# Residue replacements in a minibinder against a Triticinae jacalin-type lectin domain-containing protein

The target is a jacalin-type lectin domain-containing protein from Triticinae.

Target sequence: MQMNHICLCMIQSLPMLTRAGPWGGAGDYTTYKDELEESWRIQSMTIVQDQGIIAMFECTYVDLSGKRRTTGAWGASHGHRVLNKIELGPQEVLQALSGTYVDHNEETVIESLKFVTNEDEYGPYGRTTGIPFNYDVPEDRSIVGFFGRHGGKLIAIGVYMV

Starting binder sequence: MPAETRVRISMNPVQRGKRATVTLHVSLDGEPFDPRARSFEVPASTDPEALLREALRAAGLPVEVVDLRLLPIDADGRWLRVEVRLRRAAAR

The predicted pose of the binder on its target:
Amino acid sequence: MQMNHICLCMIQSLPMLTRAGPWGGAGDYTTYKDELEESWRIQSMTIVQDQGIIAMFECTYVDLSGKRRTTGAWGASHGHRVLNKIELGPQEVLQALSGTYVDHNEETVIESLKFVTNEDEYGPYGRTTGIPFNYDVPEDRSIVGFFGRHGGKLIAIGVYMV
Amino acid sequence: MPAETRVRISMNPVQRGKRATVTLHVSLDGEPFDPRARSFEVPASTDPEALLREALRAAGLPVEVVDLRLLPIDADGRWLRVEVRLRRAAAR
């Protein structure tokens, strides 16, 4: 932990934040939920597919003041690809994540993703031929962020919930 | 004016629920395009051609999509880019 005392206090003051997953390929995972004392929500997600396999995932968070922060691209977003964007409403919360993962070029990567909120469903994005995974959050919680591993594609994804 | 016209379109389809807001930019002949995009509310779809057909209909343009081909995504803009052949639609 290279964070100062303020960041350490924020981590300790959020005991309800828990992780589920990751699903997908093995490896070290990057976290992006680093300002946990303030309420953050998932504002939007961008998903890029390459021939039916998720190539890139990006998430934008928004705080109470309307300030936005992005994970940046997890994977590659260039080439002849299909792009989809999802914007969640201010009362819309993510309640389930599901998808598939598949072996591709000697590496296990995320093939497809589907998001379920309290208001609607989004996806699936990608083909659903691989090994399925599904996570529904406990009734009194919601998904507030993501962690994952990426390279040329999205390798693995997990969720933070509160 | 030709019976069919080939144009390049950048699309930013943002889905919320069962609806999507599709913002279109049309690119013509290498000229810098005015970014005054037009946005249209259409039924959500993961299919770019379906989104474009609905957006053109919502715009009131009397054209049909003959075919559509994906182009490379703009690395910085993350816009869906297509080359589309349009034909004048029959009335109504």

All structures and binding effects described here come from computation, and none is an experimental measurement.

## Trial 1: Q15W

Q15W, in the binder's first strand, makes predicted affinity fall sharply relative to the starting design, which is the initial reference. Q15 pairs its backbone with target K85 and E87, rests against target Y122 and hydrogen-bonds to target Y125. With tryptophan, no reliable bound arrangement emerges. A bulky indole may not fit beside these tyrosines without disturbing the strand pairing. The replacement is discarded.

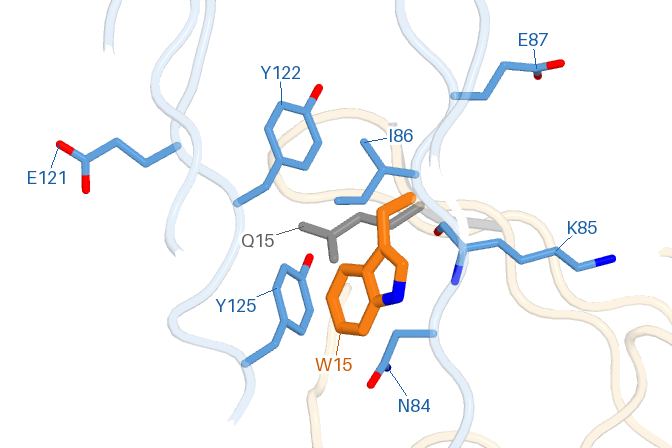
Q15W, laid onto the reference pose near target K85, E87, Y122 and Y125, with the old side chain in gray, the new one in orange and target residues in blue. Only one of the repeated predictions is pictured each time, with dashes for its possible hydrogen bonds; some don't hold up in repeat predictions, and the text doesn't count them.

## Trial 2: P72A

With P72A, in a binder loop, computed binding goes down. The proline ring lies against target G79 and H80, whereas alanine only grazes G79. Lost contact surface is a plausible cause, and the loop may also miss the rigidity that proline provides. The reference keeps P72.

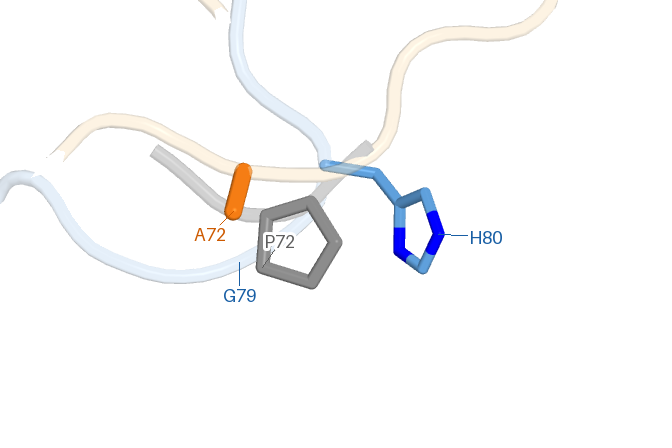
P72A beside target G79 and H80.

## Trial 3: V14A

V14A, in the first strand, is disfavored by the calculation. Binder V14 packs against target K85 and E87, whose side chains offer nonpolar stretches below their charged tips. Alanine retains only the E87 contact. It covers less of the target strand and is less suited to a β conformation than valine, and either could contribute. V14 stays.

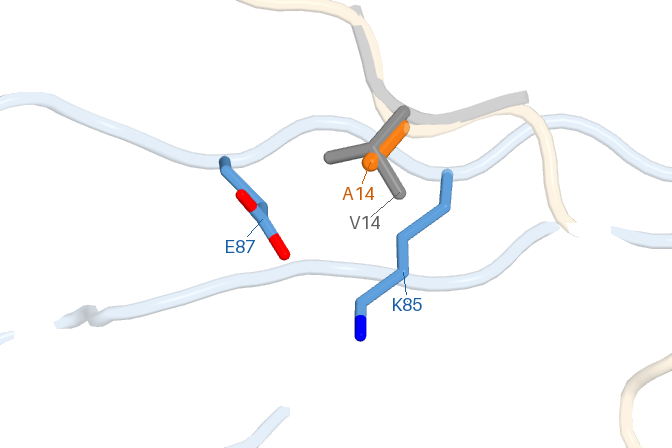
V14A with target K85 and E87.

## Trial 4: R16L/L71S

The modelled interaction gets much weaker with R16L/L71S, which alters the first strand and a loop. Both original residues are peripheral: binder R16 brushes target E87, G89, P90, E92 and Y122, and binder L71 brushes target G79, H80 and R81. The variant cannot be placed on the target with confidence.

Such light contacts do not explain so large a loss. Removing a positive charge near the target's glutamates may matter, as may removing a leucine that could support the loop, but the effects cannot be separated. Neither replacement is kept.

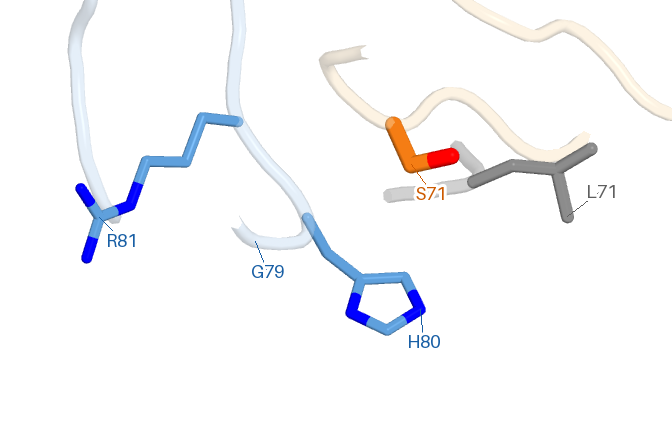
L71S, superimposed on the reference pose near target G79, H80 and R81.

## Trial 5: K18P/R78W

Predicted affinity rises with K18P/R78W, a pair of loop replacements. In the reference, binder K18 forms a salt bridge with target D120, and binder R78 forms one with target E58. Both bridges disappear, and P18 makes only marginal contact with D120. W78, however, settles against target T46, V48, M56, E58, A73, S77 and L83. It hydrogen-bonds to E58 and makes a backbone hydrogen bond to target K85.

Nearby, binder G77 gains a backbone hydrogen bond to K85, and binder I73 gains packing and backbone pairing with target H80. Binder Q15 loses its hydrogen bond to target Y125, and binder P72 no longer packs against H80.

Tryptophan appears well matched to this patch, since its broad ring can cover nonpolar surface while its NH can serve a polar neighbor. That makes R78W the likelier source of the gain, although it is not tested alone. Both replacements enter the new reference.

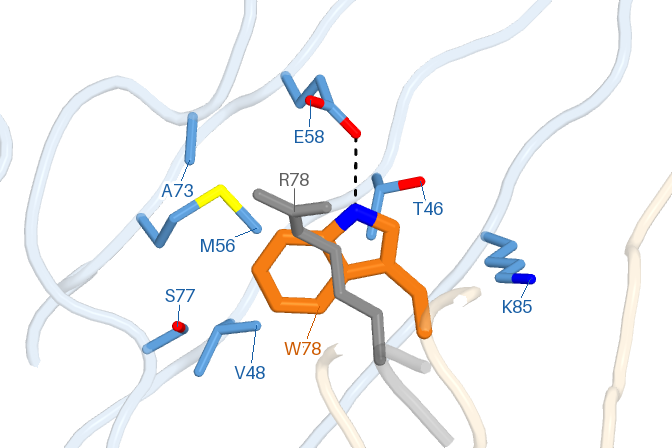
R78W among target T46, V48, M56, E58, A73, S77 and K85.

## Trial 6: L80Q

L80Q, in the binder's fifth strand, is favored by the calculation. Leucine simply packs against target L83. Glutamine preserves that contact and adds hydrogen bonds to the backbone of target R81 and L83. The likely advantage is that its amide satisfies main-chain groups that a hydrocarbon cannot, with little change in bulk.

The surrounding interface adjusts. Binder T46 gains a backbone hydrogen bond to target N84, and binder L70 now packs against target H80. Packing is lost between binder V14 and target K85 and between binder P72 and target G79, as is the backbone pairing of binder I73 with H80. The reference now carries K18P/R78W/L80Q.

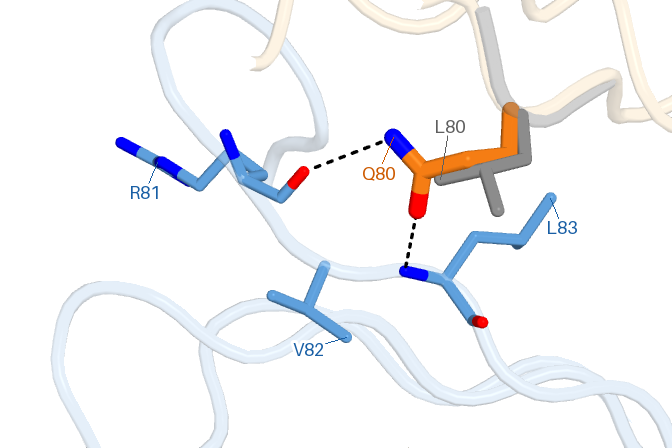
L80Q alongside target R81, V82 and L83.

## Trial 7: L70Y

L70Y, in the fourth strand, leaves predicted affinity essentially unchanged. Binder L70 lies against target H80 and R81, while tyrosine contacts R81 and V82. One patch of packing seems to be traded for a comparable one, and the hydroxyl adds no hydrogen bond to the target. The position accommodates an aromatic ring, but the reference retains leucine.

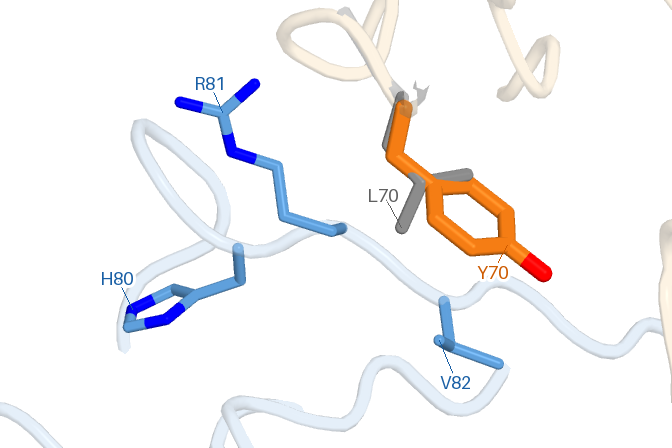
L70Y next to target H80, R81 and V82.

## Trial 8: Q80W

Computed binding goes down steeply with Q80W in the fifth strand. Binder Q80 hydrogen-bonds to the backbone of target R81 and L83 and packs against L83, whereas the tryptophan variant has no dependable binding pose. Lost hydrogen bonds are unlikely to be the whole reason, because leucine also lacks them and still gives a modelled complex. The indole is probably too large for the space beside the target strand. Q80 is retained.

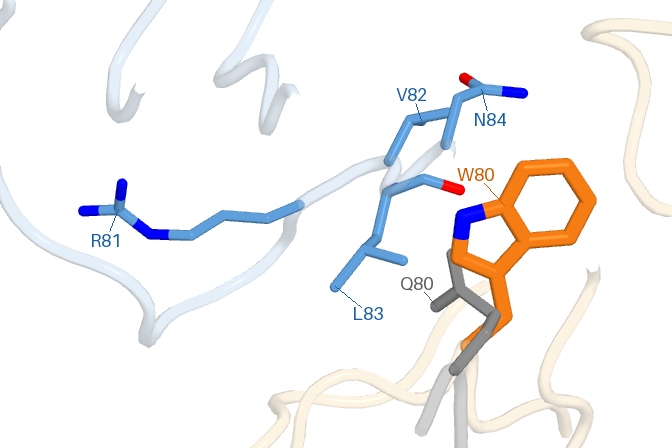
Q80W with target R81, V82, L83 and N84.

## Trial 9: N12Y/Q80Y

N12Y/Q80Y, in the first and fifth strands, is strongly disfavored by the calculation. Binder N12 hydrogen-bonds to target K85, and Q80 to the backbone of target R81 and L83. With both amides exchanged for tyrosine, the position of the binder becomes uncertain. Crowding at position 80 would agree with the Q80W result, but a contribution from N12Y cannot be excluded. The reference is unchanged.

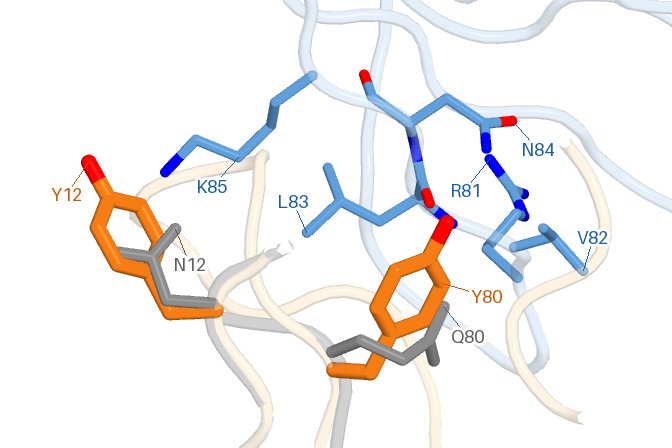
N12Y/Q80Y, overlaid on the reference pose along target R81 to K85.

## Trial 10: T46E/I73M

For the loop replacements T46E/I73M, predicted affinity decreases greatly. Binder T46 makes a backbone hydrogen bond to target N84 and packs against target Y125, while binder I73 sits against target V48, R81 and L83. No credible complex is obtained for the variant. Glutamate brings length and charge to a site held by a small neutral residue, and flexible methionine may fill the nonpolar patch less well than a branched side chain. Either could be responsible, and both are dropped.

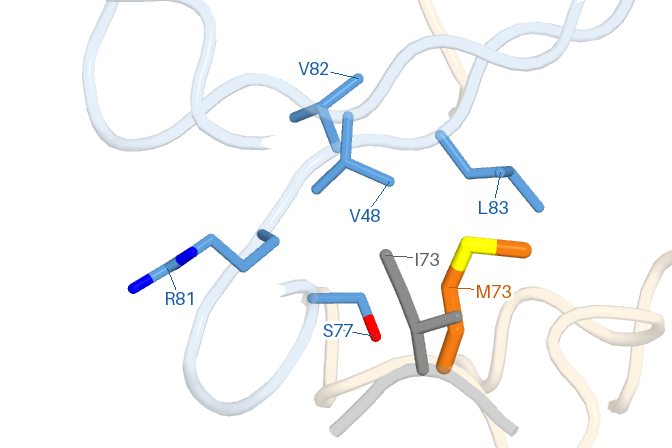
I73M, placed on the reference pose near target V48, S77, R81, V82 and L83.

## Trial 11: W78I/Q80F

W78I/Q80F, in a loop and the adjoining fifth strand, makes the modelled interaction far weaker. In the current reference, binder W78 packs against target T46, M56, E58, A73, S77, L83 and K85, with hydrogen bonds to E58 and K85. Binder Q80 engages the backbone of target R81 and L83. The variant yields no well-defined pose.

Isoleucine cannot span the same surface as tryptophan, and phenylalanine puts a rigid ring where glutamine fits. Neither new side chain can form hydrogen bonds. Both changes are plausible liabilities, though their shares are unknown, and neither is carried forward.

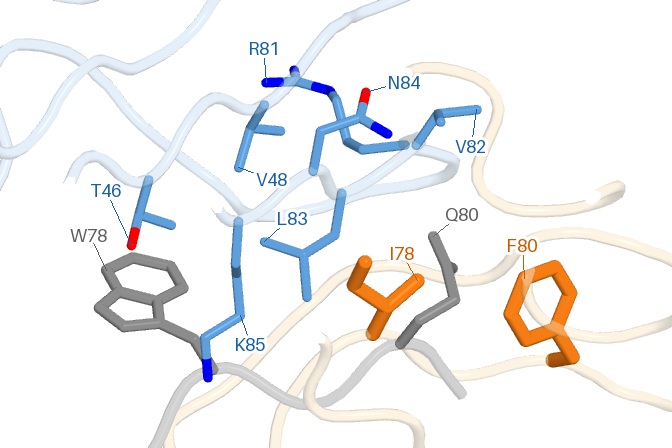
W78I/Q80F, laid onto the reference pose with target T46, V48 and R81 to K85.

## Trial 12: V14E/T46Q

Predicted affinity falls a long way with V14E/T46Q, in the first strand and a loop. Binder V14 packs against target E87, and binder T46 contacts target N84 and Y125. After the replacements, no trustworthy pose is found. A glutamate at position 14 could repel E87. Glutamine at position 46 is neutral, so if it contributes, its length or lack of branching is a likelier cause than charge. The reference keeps both original residues.

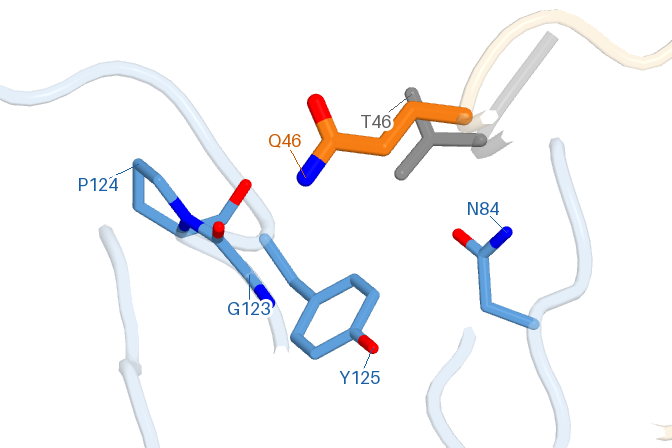
T46Q, superimposed on the reference pose near target N84, G123, P124 and Y125.

## Trial 13: P18K/I73L

With the loop replacements P18K/I73L, computed binding stays about level. Binder P18 only skims target D120, and lysine restores the salt bridge of the starting design. L73 keeps the packing of isoleucine against target V48, R81 and L83 and adds backbone pairing with target G79.

The added bonds bring no net benefit, perhaps because an exposed salt bridge competes with water, or because the replacements offset each other. The result suggests that proline at position 18 is not essential to the gain in trial 5. The reference keeps P18 and I73.

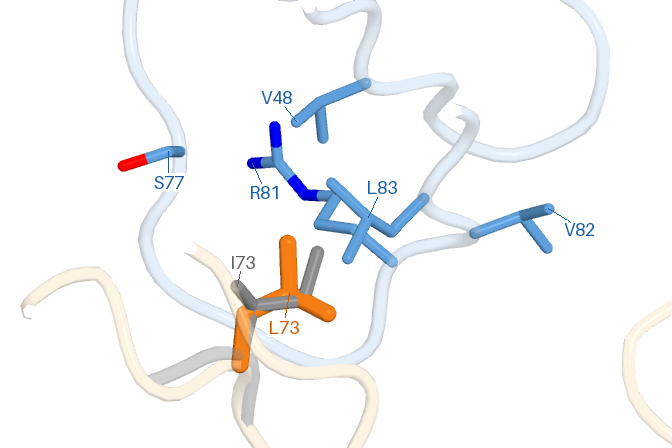
I73L with target V48, S77, R81, V82 and L83.

## Trial 14: V14R/Q80Y

V14R/Q80Y, in the first and fifth strands, causes a large decrease in predicted affinity. It replaces the valine lying against target E87 and the glutamine bonded to target R81 and L83, and the resulting binding mode is unresolved. Arginine could in principle pair with E87, but it would also lie near the positive charge of target K85. Because an aromatic residue at position 80 may account for the loss by itself, the trial says little about V14R. Neither replacement is adopted.

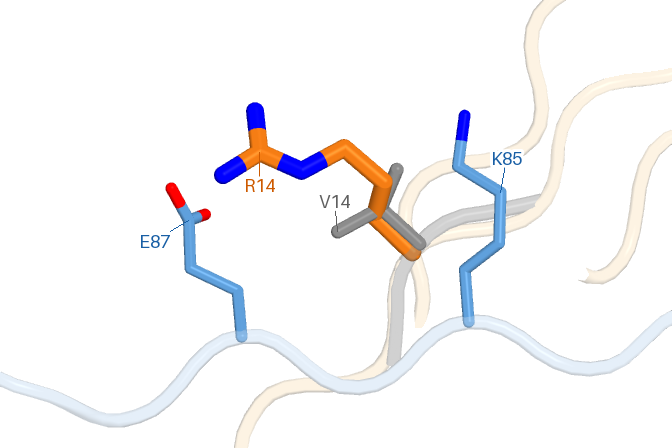
V14R, overlaid on the reference pose beside target K85 and E87.

## Trial 15: L71T/Q80Y

The modelled interaction gets much weaker with L71T/Q80Y, in a loop and the fifth strand. Binder L71 has only a glancing contact with target G79, whereas Q80 hydrogen-bonds to the backbone of target R81 and L83. The variant has no convincing placement on the target. Q80Y is the likelier cause, given the other aromatic variants at this position. However, L71S is also part of a heavily disfavored pair, so a structural role for L71 remains possible. The reference stands.

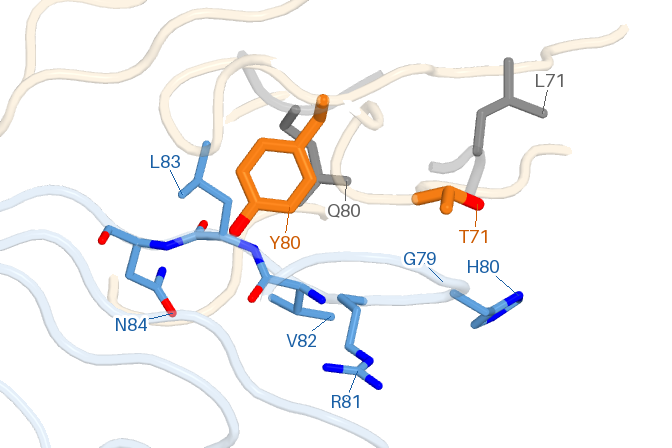
Q80Y/L71T, placed on the reference pose along target G79 to N84.

## Resulting design

The best design overall is K18P/R78W/L80Q, from trial 6. Its predicted affinity is far higher than that of the starting design, and its interface is modelled with confidence.

Final binder sequence: MPAETRVRISMNPVQRGPRATVTLHVSLDGEPFDPRARSFEVPASTDPEALLREALRAAGLPVEVVDLRLLPIDADGWWQRVEVRLRRAAAR

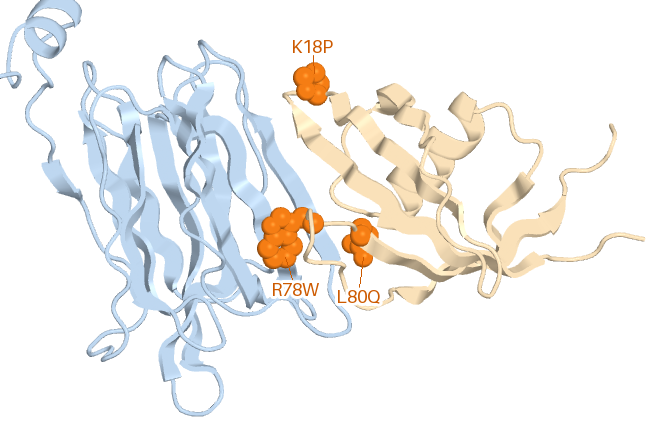
The whole final complex, with the target in pale blue, the binder in pale orange and the side chains that differ from the start as orange spheres.

## What the predictions favor against this target

The predictions favor a binder that follows the target strand from V82 to E87 and covers the neighboring patch around M56 and E58. Binder position 78 makes the broadest contact, and tryptophan suits it by combining a large nonpolar face with a hydrogen-bond donor. At binder position 80, glutamine is preferred to leucine, apparently because it bonds to the target backbone while still packing against L83. Binder position 73 accepts a branched aliphatic residue, isoleucine or leucine, against target V48, R81 and L83.

In the binder's first strand, glutamine is favored over tryptophan at position 15, where the backbone pairs with target K85 and E87, and valine over alanine at position 14. Binder N12, G17, T46, P48 and G77 supply further contacts, though none is tested alone. Binder positions 18 and 70 appear more permissive.

The clearest features to avoid are tryptophan at binder position 15 and aromatic rings at position 80, where every such variant is strongly disfavored, although only tryptophan is tested singly. Trimming V14 or P72 to alanine lowers predicted affinity in the starting design. Charged residues at binder position 14, longer ones at 46, methionine at 73 and small polar ones at 71 warrant caution, but that evidence comes only from paired replacements. Overall, the calculations favor close packing combined with well-placed hydrogen bonds, and show no need for the starting design's salt bridges.